Designing a minibinder against ribonuclease VapC

The target was ribonuclease VapC from Actinomycetes, or possibly one domain of it: MSFFIADTSAIIAAYDRAADLHERAREFLATSVAVVSPLVLDEVDHLLVARFGKDRRTADLVLDDLLTSAEEGAVLVPLVDRDDLRVAQKIIGQYRGLRLDLVDAVTVVLAERYLANDILTLDEKDFRAIRPLIPAHPSFRLLLQGD

The starting design was a helical minibinder of 94 residues: SDDEERFARRLYEQAVANWSEAERKVRRRNGGRELDDDDYDEVFEEQLEGFKEAAEYLQKKFGMSAELKNEIIDQFRDGDLDFDDLRRLARRLR

The site ran across the target's N-terminal Met1, Ser2 and Phe3 and its nearby Val33. On one side lay the target's exposed backbone around Leu29 and Ala30, and on the other its Glu112, Arg113, Tyr114, Leu115 and Asp83. The binder's first helix spanned this surface, with Arg6 and Arg10 at the charged end, Ala17, Asn18 and Glu21 in the middle, and Arg24 at the exposed backbone. Its second helix contributed Glu53, Tyr57 and Lys61.

Every structure and outcome here was computed, and nothing was measured. Each candidate was made from, and compared with, the best design so far, called the template. Residues belong to the binder unless identified as the target's.

The first candidate changed Asn18 to Tyr and Glu46 to Leu, and predicted binding stayed about level. The tyrosine kept the contact with target Met1 and reached target Phe3, while the leucine settled against that methionine, which the glutamate had only grazed. The added packing brought no clear benefit, so the starting design remained the template.

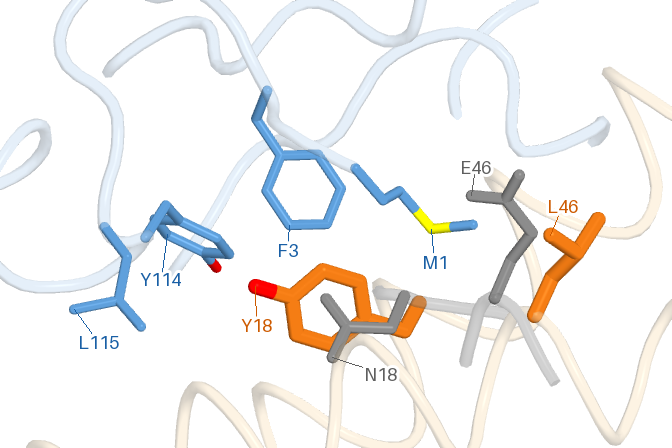
Asn18 to Tyr and Glu46 to Leu, with old side chains gray, new ones orange, and target Met1, Phe3, Tyr114 and Leu115 blue. The close-ups each come from a single predicted structure, whose polar contacts are dashed; a bond that most other predictions lack is treated as absent in the text.

Changing Arg6 to His, Glu21 to Phe, Gln47 to Met and Ala54 to Trp was predicted to diminish binding greatly. The model found no reliable placement for this binder. Losing Arg6's salt bridge to target Asp83 or crowding the interface with large rings could have been responsible.

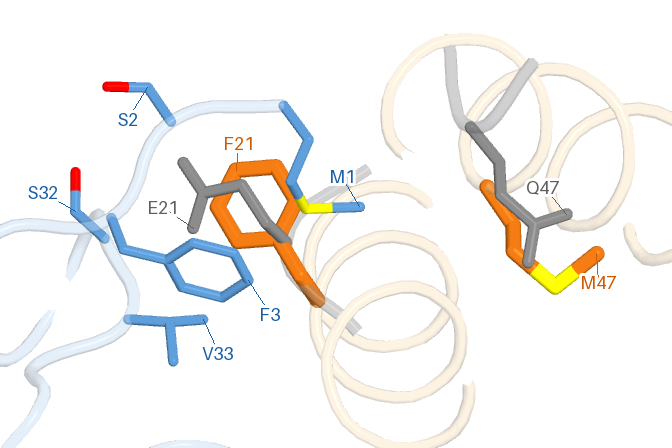
Glu21 to Phe and Gln47 to Met beside target Met1, Phe3 and Val33.

Arg24 to Met with Tyr57 to Gln was far inferior by the score, and the docking became uncertain. Arg24 had hydrogen-bonded to the backbone of target Leu29 and Ala30. Tyr57 had bonded to target Glu112 while covering target Leu115 and Ile134, so both flanks probably lost support together.

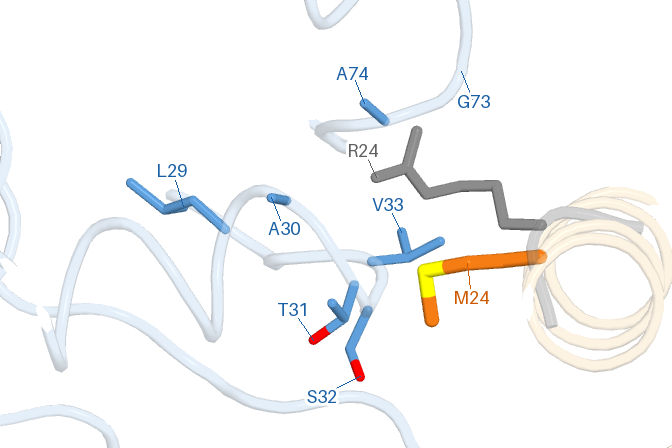
Arg24 to Met, laid onto the template's pose, near target Leu29, Ala30 and Ala74.

The calculation strongly disfavored Arg6 to Pro, Arg24 to Gln, Glu53 to Pro and Lys61 to Gly. No trustworthy complex emerged. The changes removed the partners of target Asp83 and Glu112, and put proline and glycine into helices, which they tend to destabilize.

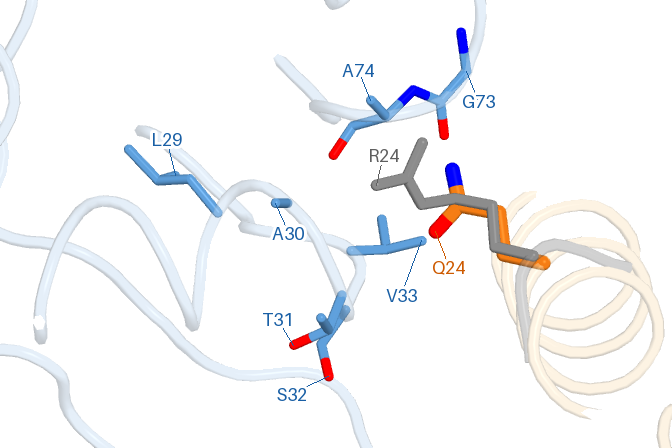
Arg24 to Gln, overlaid on the template's pose, near target Leu29, Ala30 and Ser32.

With Ala17 to Ile and Asn18 to Gly, the design was expected to be a much weaker binder, and its position was unresolved. Ala17 had fitted against target Phe3 and Tyr114, where a branched side chain may lack room. Glycine also removed the side chain touching target Met1 and may have loosened the helix.

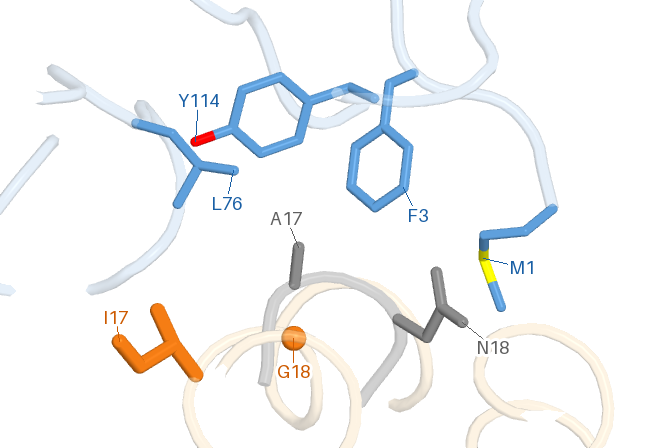
Ala17 to Ile and Asn18 to Gly, placed on the template's pose, beside target Met1, Phe3 and Tyr114.

Arg10 to Gln, Glu13 to Ile, Glu21 to Ser and Arg24 to Lys made a candidate far less likely to bind, by the model. Without a dependable pose, only the old contacts offered clues. Glutamine could not preserve the salt bridge to target Glu112, and serine would fill less of the space by target Phe3 and Val33.

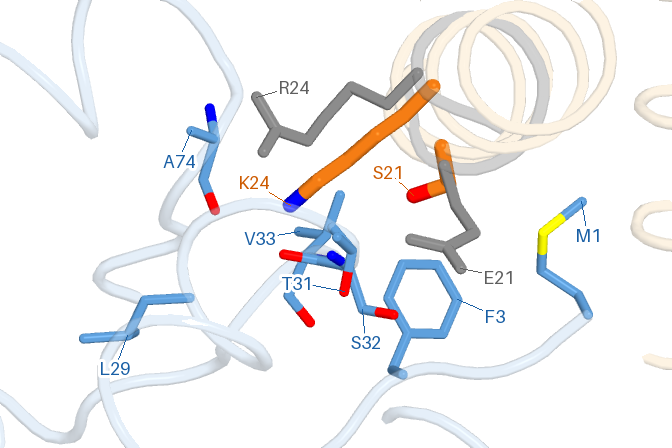
Arg24 to Lys and Glu21 to Ser, laid onto the template's pose, near target Phe3, Leu29 and Val33.

Changing Glu21 to Leu and Ala90 to Val was predicted to boost binding greatly. Leucine gave up a hydrogen bond to the backbone of target Val33 but still lay against that residue and target Met1, Ser2 and Phe3. Arg24 also gained a bond to the backbone of target Ser32. Position 90 made no lasting contact, so the likelier cause was removing a charge from largely nonpolar surroundings. This became the template.

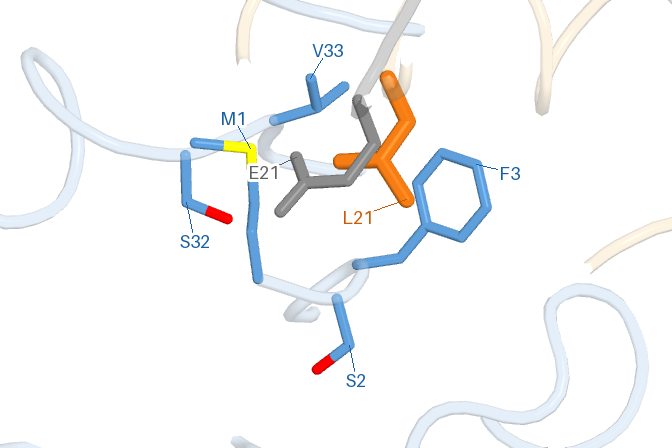
Glu21 to Leu among target Met1, Ser2, Phe3 and Val33.

Arg24 to Lys with Lys61 to Gly was strongly disfavored by the calculation. Lys24 still bonded to the target backbone at Leu29 and Ser32, but let go of target Ala30 and Ala74. Glycine abolished the salt bridge to target Glu112, plausibly the greater loss, although neither change was tested alone.

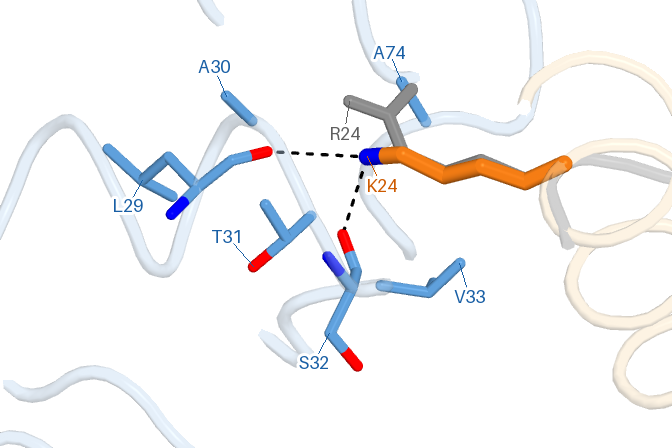
Arg24 to Lys beside target Leu29, Ala30, Ser32 and Ala74.

Gln14 to Tyr and Ser20 to Lys gave a candidate superior by the score, and both were carried forward. Glutamine had only skimmed the surface, whereas the ring rested on target Phe3, Tyr114 and Leu115. Position 20 touched target Gly73 either way, which suggested that the new hydrophobic packing mattered more.

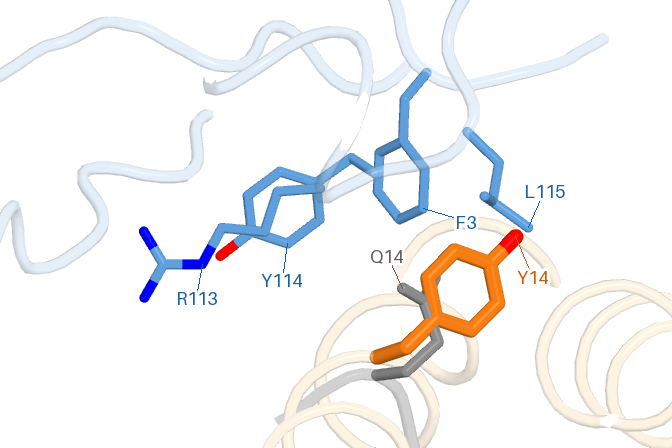
Gln14 to Tyr beside target Phe3, Tyr114 and Leu115.

The candidate with Leu21 to Ala and Glu53 to Phe was expected to be a weaker binder. Alanine no longer reached target Met1, Lys25 lost that contact too, and Lys20 left target Gly73. Phe53 kept target Leu115 and added target Ala136, apparently too little to offset thinner packing at the center.

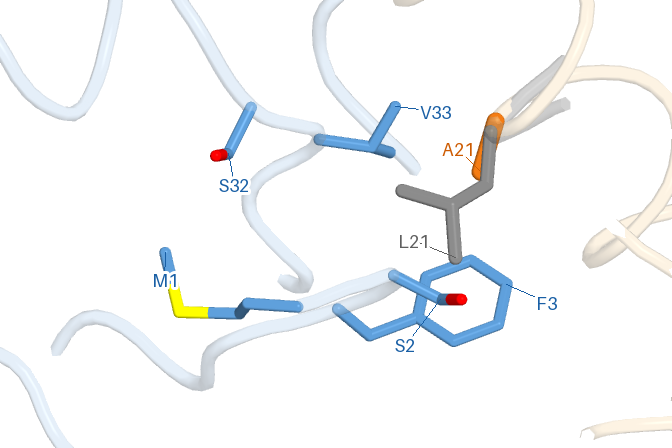
Leu21 to Ala among target Met1, Phe3 and Val33.

The calculation favored Asn18 to Tyr, Arg24 to Lys and Leu58 to Tyr, which together entered the template. Tyr58 hydrogen-bonded to the backbone of target Arg113, where leucine had made no stable contact. Tyr18 stayed on target Phe3, and Lys24 bonded to the target backbone at Leu29, Ala30 and Ser32, as suits an amino group facing carbonyls near a helix end. Arg10 switched from target Glu112 to target Asp84. Tyr58's bond was a plausible source of the gain, but was not isolated.

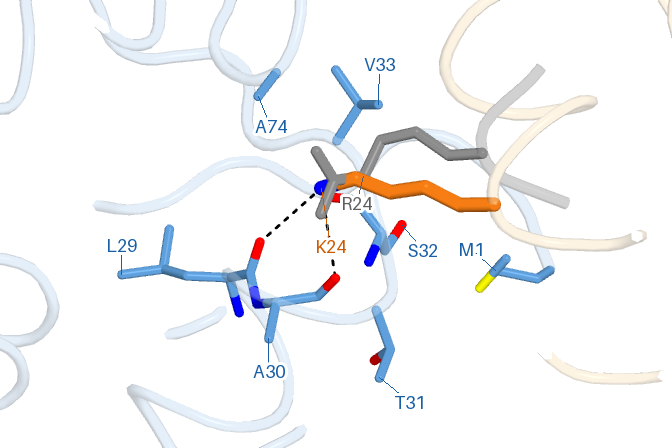
Arg24 to Lys beside target Leu29, Ala30, Thr31 and Ser32.

Glu46 to Leu with Asn70 to Asp came out about even by the score. Leu46 reached target Met1, while position 70 stayed off the interface. Tyr18 gained a bond to that methionine's backbone as Lys25 lost its own, so the rearrangements may have cancelled. Neither change was kept.

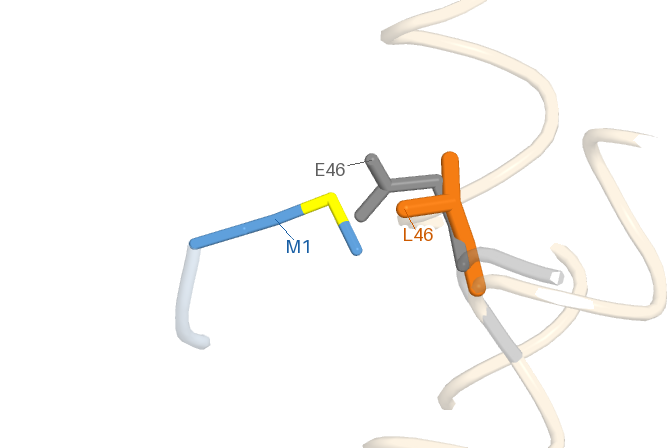
Glu46 to Leu beside target Met1.

Leu21 to Val, Lys24 to Thr and Tyr58 to Glu left the design far less likely to bind, by the model. The binder shifted, and Thr24 bonded to the backbone of target Glu72 and Gly73 instead of the stretch around target Ala30. Valine lost target Met1, Ser2 and Ser32, and Glu58 lost the bond to target Arg113. The shorter side chains apparently could not hold the original arrangement.

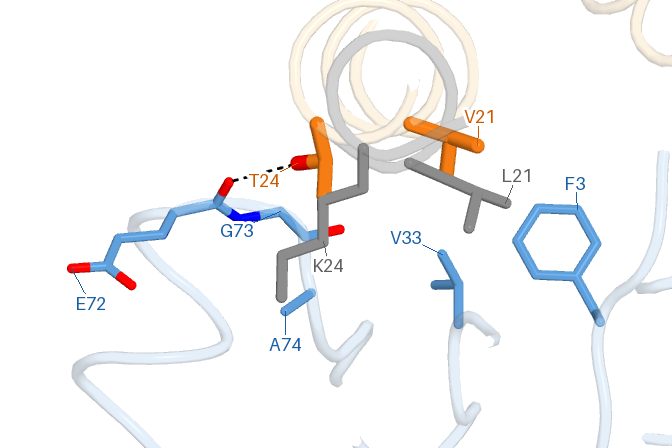
Lys24 to Thr and Leu21 to Val, with the old binder laid onto the new pose, near target Phe3, Val33, Glu72 and Gly73.

Together, Arg10 to Gln, Lys20 to Tyr, Leu21 to Phe and Arg28 to Trp were predicted to diminish binding sharply. The salt bridge to target Asp84 disappeared, Tyr20 lacked the contact with target Val33, and position 28 moved from target Met1 to target Thr31. Despite its size, Phe21 lost target Met1 and Phe3, suggesting that shape mattered there as well as hydrophobicity.

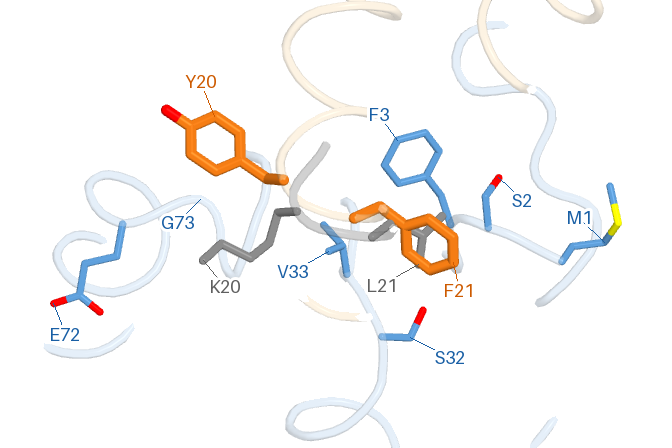
Leu21 to Phe and Lys20 to Tyr near target Met1, Phe3, Val33 and Gly73.

Arg10 to Tyr, Tyr14 to Glu and Lys24 to Ile proved far inferior by the score. The binder moved, and the salt bridges to target Asp83 and Asp84 were lost. Glu14 hydrogen-bonded to target Tyr114 but gave up target Phe3 and Leu115, while the isoleucine side chain could not bond to the target backbone.

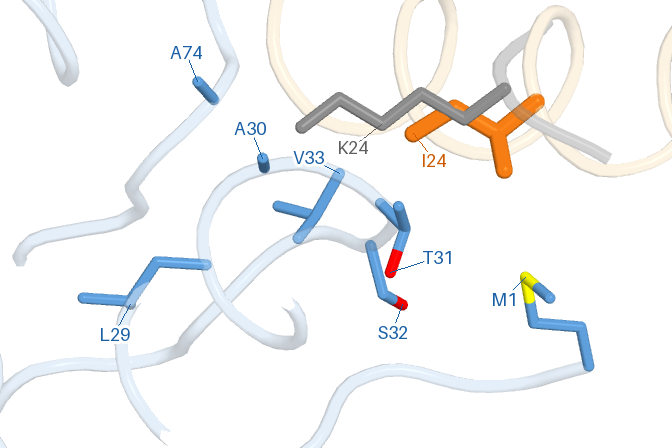
Lys24 to Ile beside target Leu29, Ala30 and Ser32.

The calculation was essentially indifferent to Glu23 to Leu with Glu46 to Leu, and the template stood. Position 23 had no persistent contact in either form. Leu46 again met target Met1 without a clear advantage.

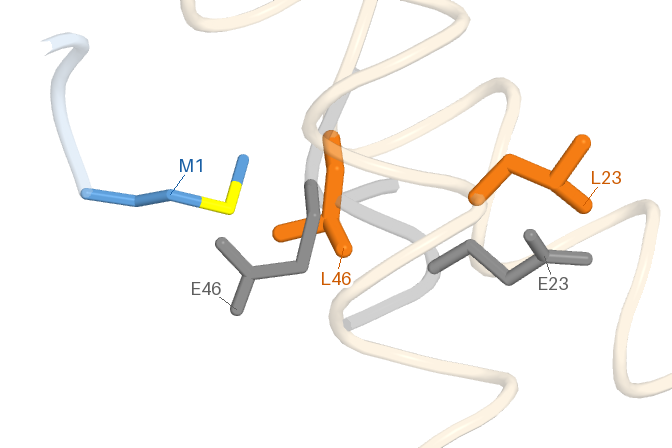
Glu46 to Leu and Glu23 to Leu, shown with target Met1.

Changing Lys24 to Leu and Glu53 to Gln left predicted binding about the same, and neither was adopted. Leucine touched target Ser32 but made none of lysine's backbone hydrogen bonds, and Gln53 only brushed target Leu115. Lys20 picked up target Ala74. The contacts did not explain this tolerance, but the bonds at position 24 seemed dispensable in this template.

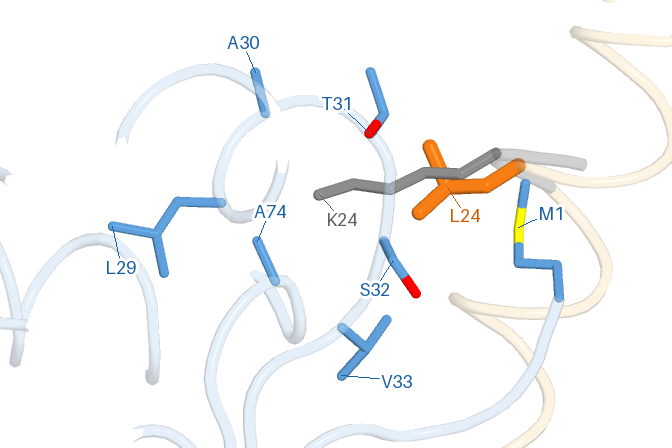
Lys24 to Leu beside target Leu29, Ala30, Ser32 and Ala74.

With Tyr14 to Leu, Ala15 to Lys, Glu46 to Leu and Glu53 to Lys, the design was expected to be a stronger binder, and it became the template. Leu14 retained only target Tyr114, Lys15 made no regular contact, Leu46 met target Met1, and Lys53 scarcely reached target Leu115. Elsewhere, Glu13 paired with target Arg113, Ala17 returned to target Tyr114, and Lys20 found target Leu76. These adjustments may have helped, but some had also appeared in neutral candidates carrying Leu46, so the cause remained unclear.

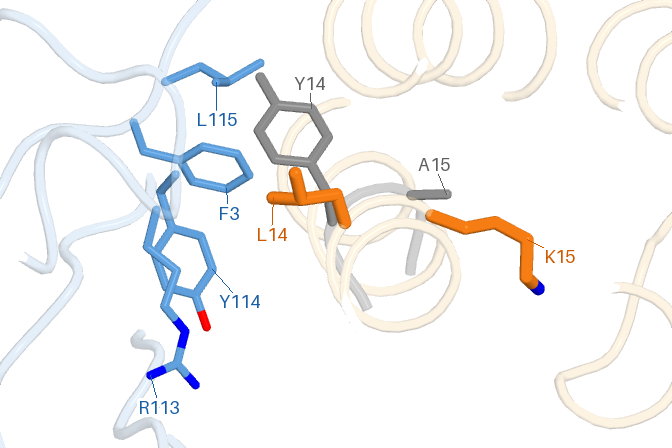
Tyr14 to Leu and Ala15 to Lys near target Phe3, Arg113, Tyr114 and Leu115.

That candidate was the best overall, far superior to the start by the score and with a confidently predicted interface: SDDEERFARRLYELKVAYWKLAEKKVRRRNGGRELDDDDYDEVFELQLEGFKKAAEYYQKKFGMSAELKNEIIDQFRDGDLDFDDLRRLVRRLR

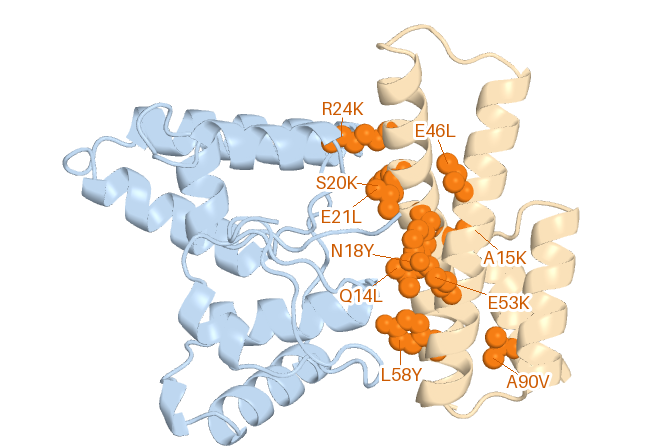
The whole final complex, with the target pale blue, the binder pale orange, and side chains that differ from the start as orange spheres.

Against this target, the predictions favored a helix with a nonpolar center and polar flanks. The clearest preference was for leucine at position 21, against target Met1, Phe3 and Val33. Around it, the best design had a small Ala17, Tyr18 on target Phe3, and a hydrophobic residue at 14 on target Tyr114, where both tyrosine and leucine appeared in favored candidates. Leu46 added packing on target Met1 but showed no benefit of its own.

At the charged flank, the predictions favored keeping Arg6, Arg10 and Lys61 opposite target Asp83, Asp84 and Glu112, with Glu13 facing target Arg113. Tyrosines at 57 and 58 supplied hydrogen bonds to target Glu112 and the backbone of target Arg113. At the other flank, arginine or lysine at 24 suited the target's exposed backbone, although leucine was tolerated once.

The features to avoid, inferred from changes made in combination, were a charged, smaller or aromatic residue at 21, extra bulk at 17, proline or glycine in the interface helices, and loss of the basic residues or tyrosines at the charged flank.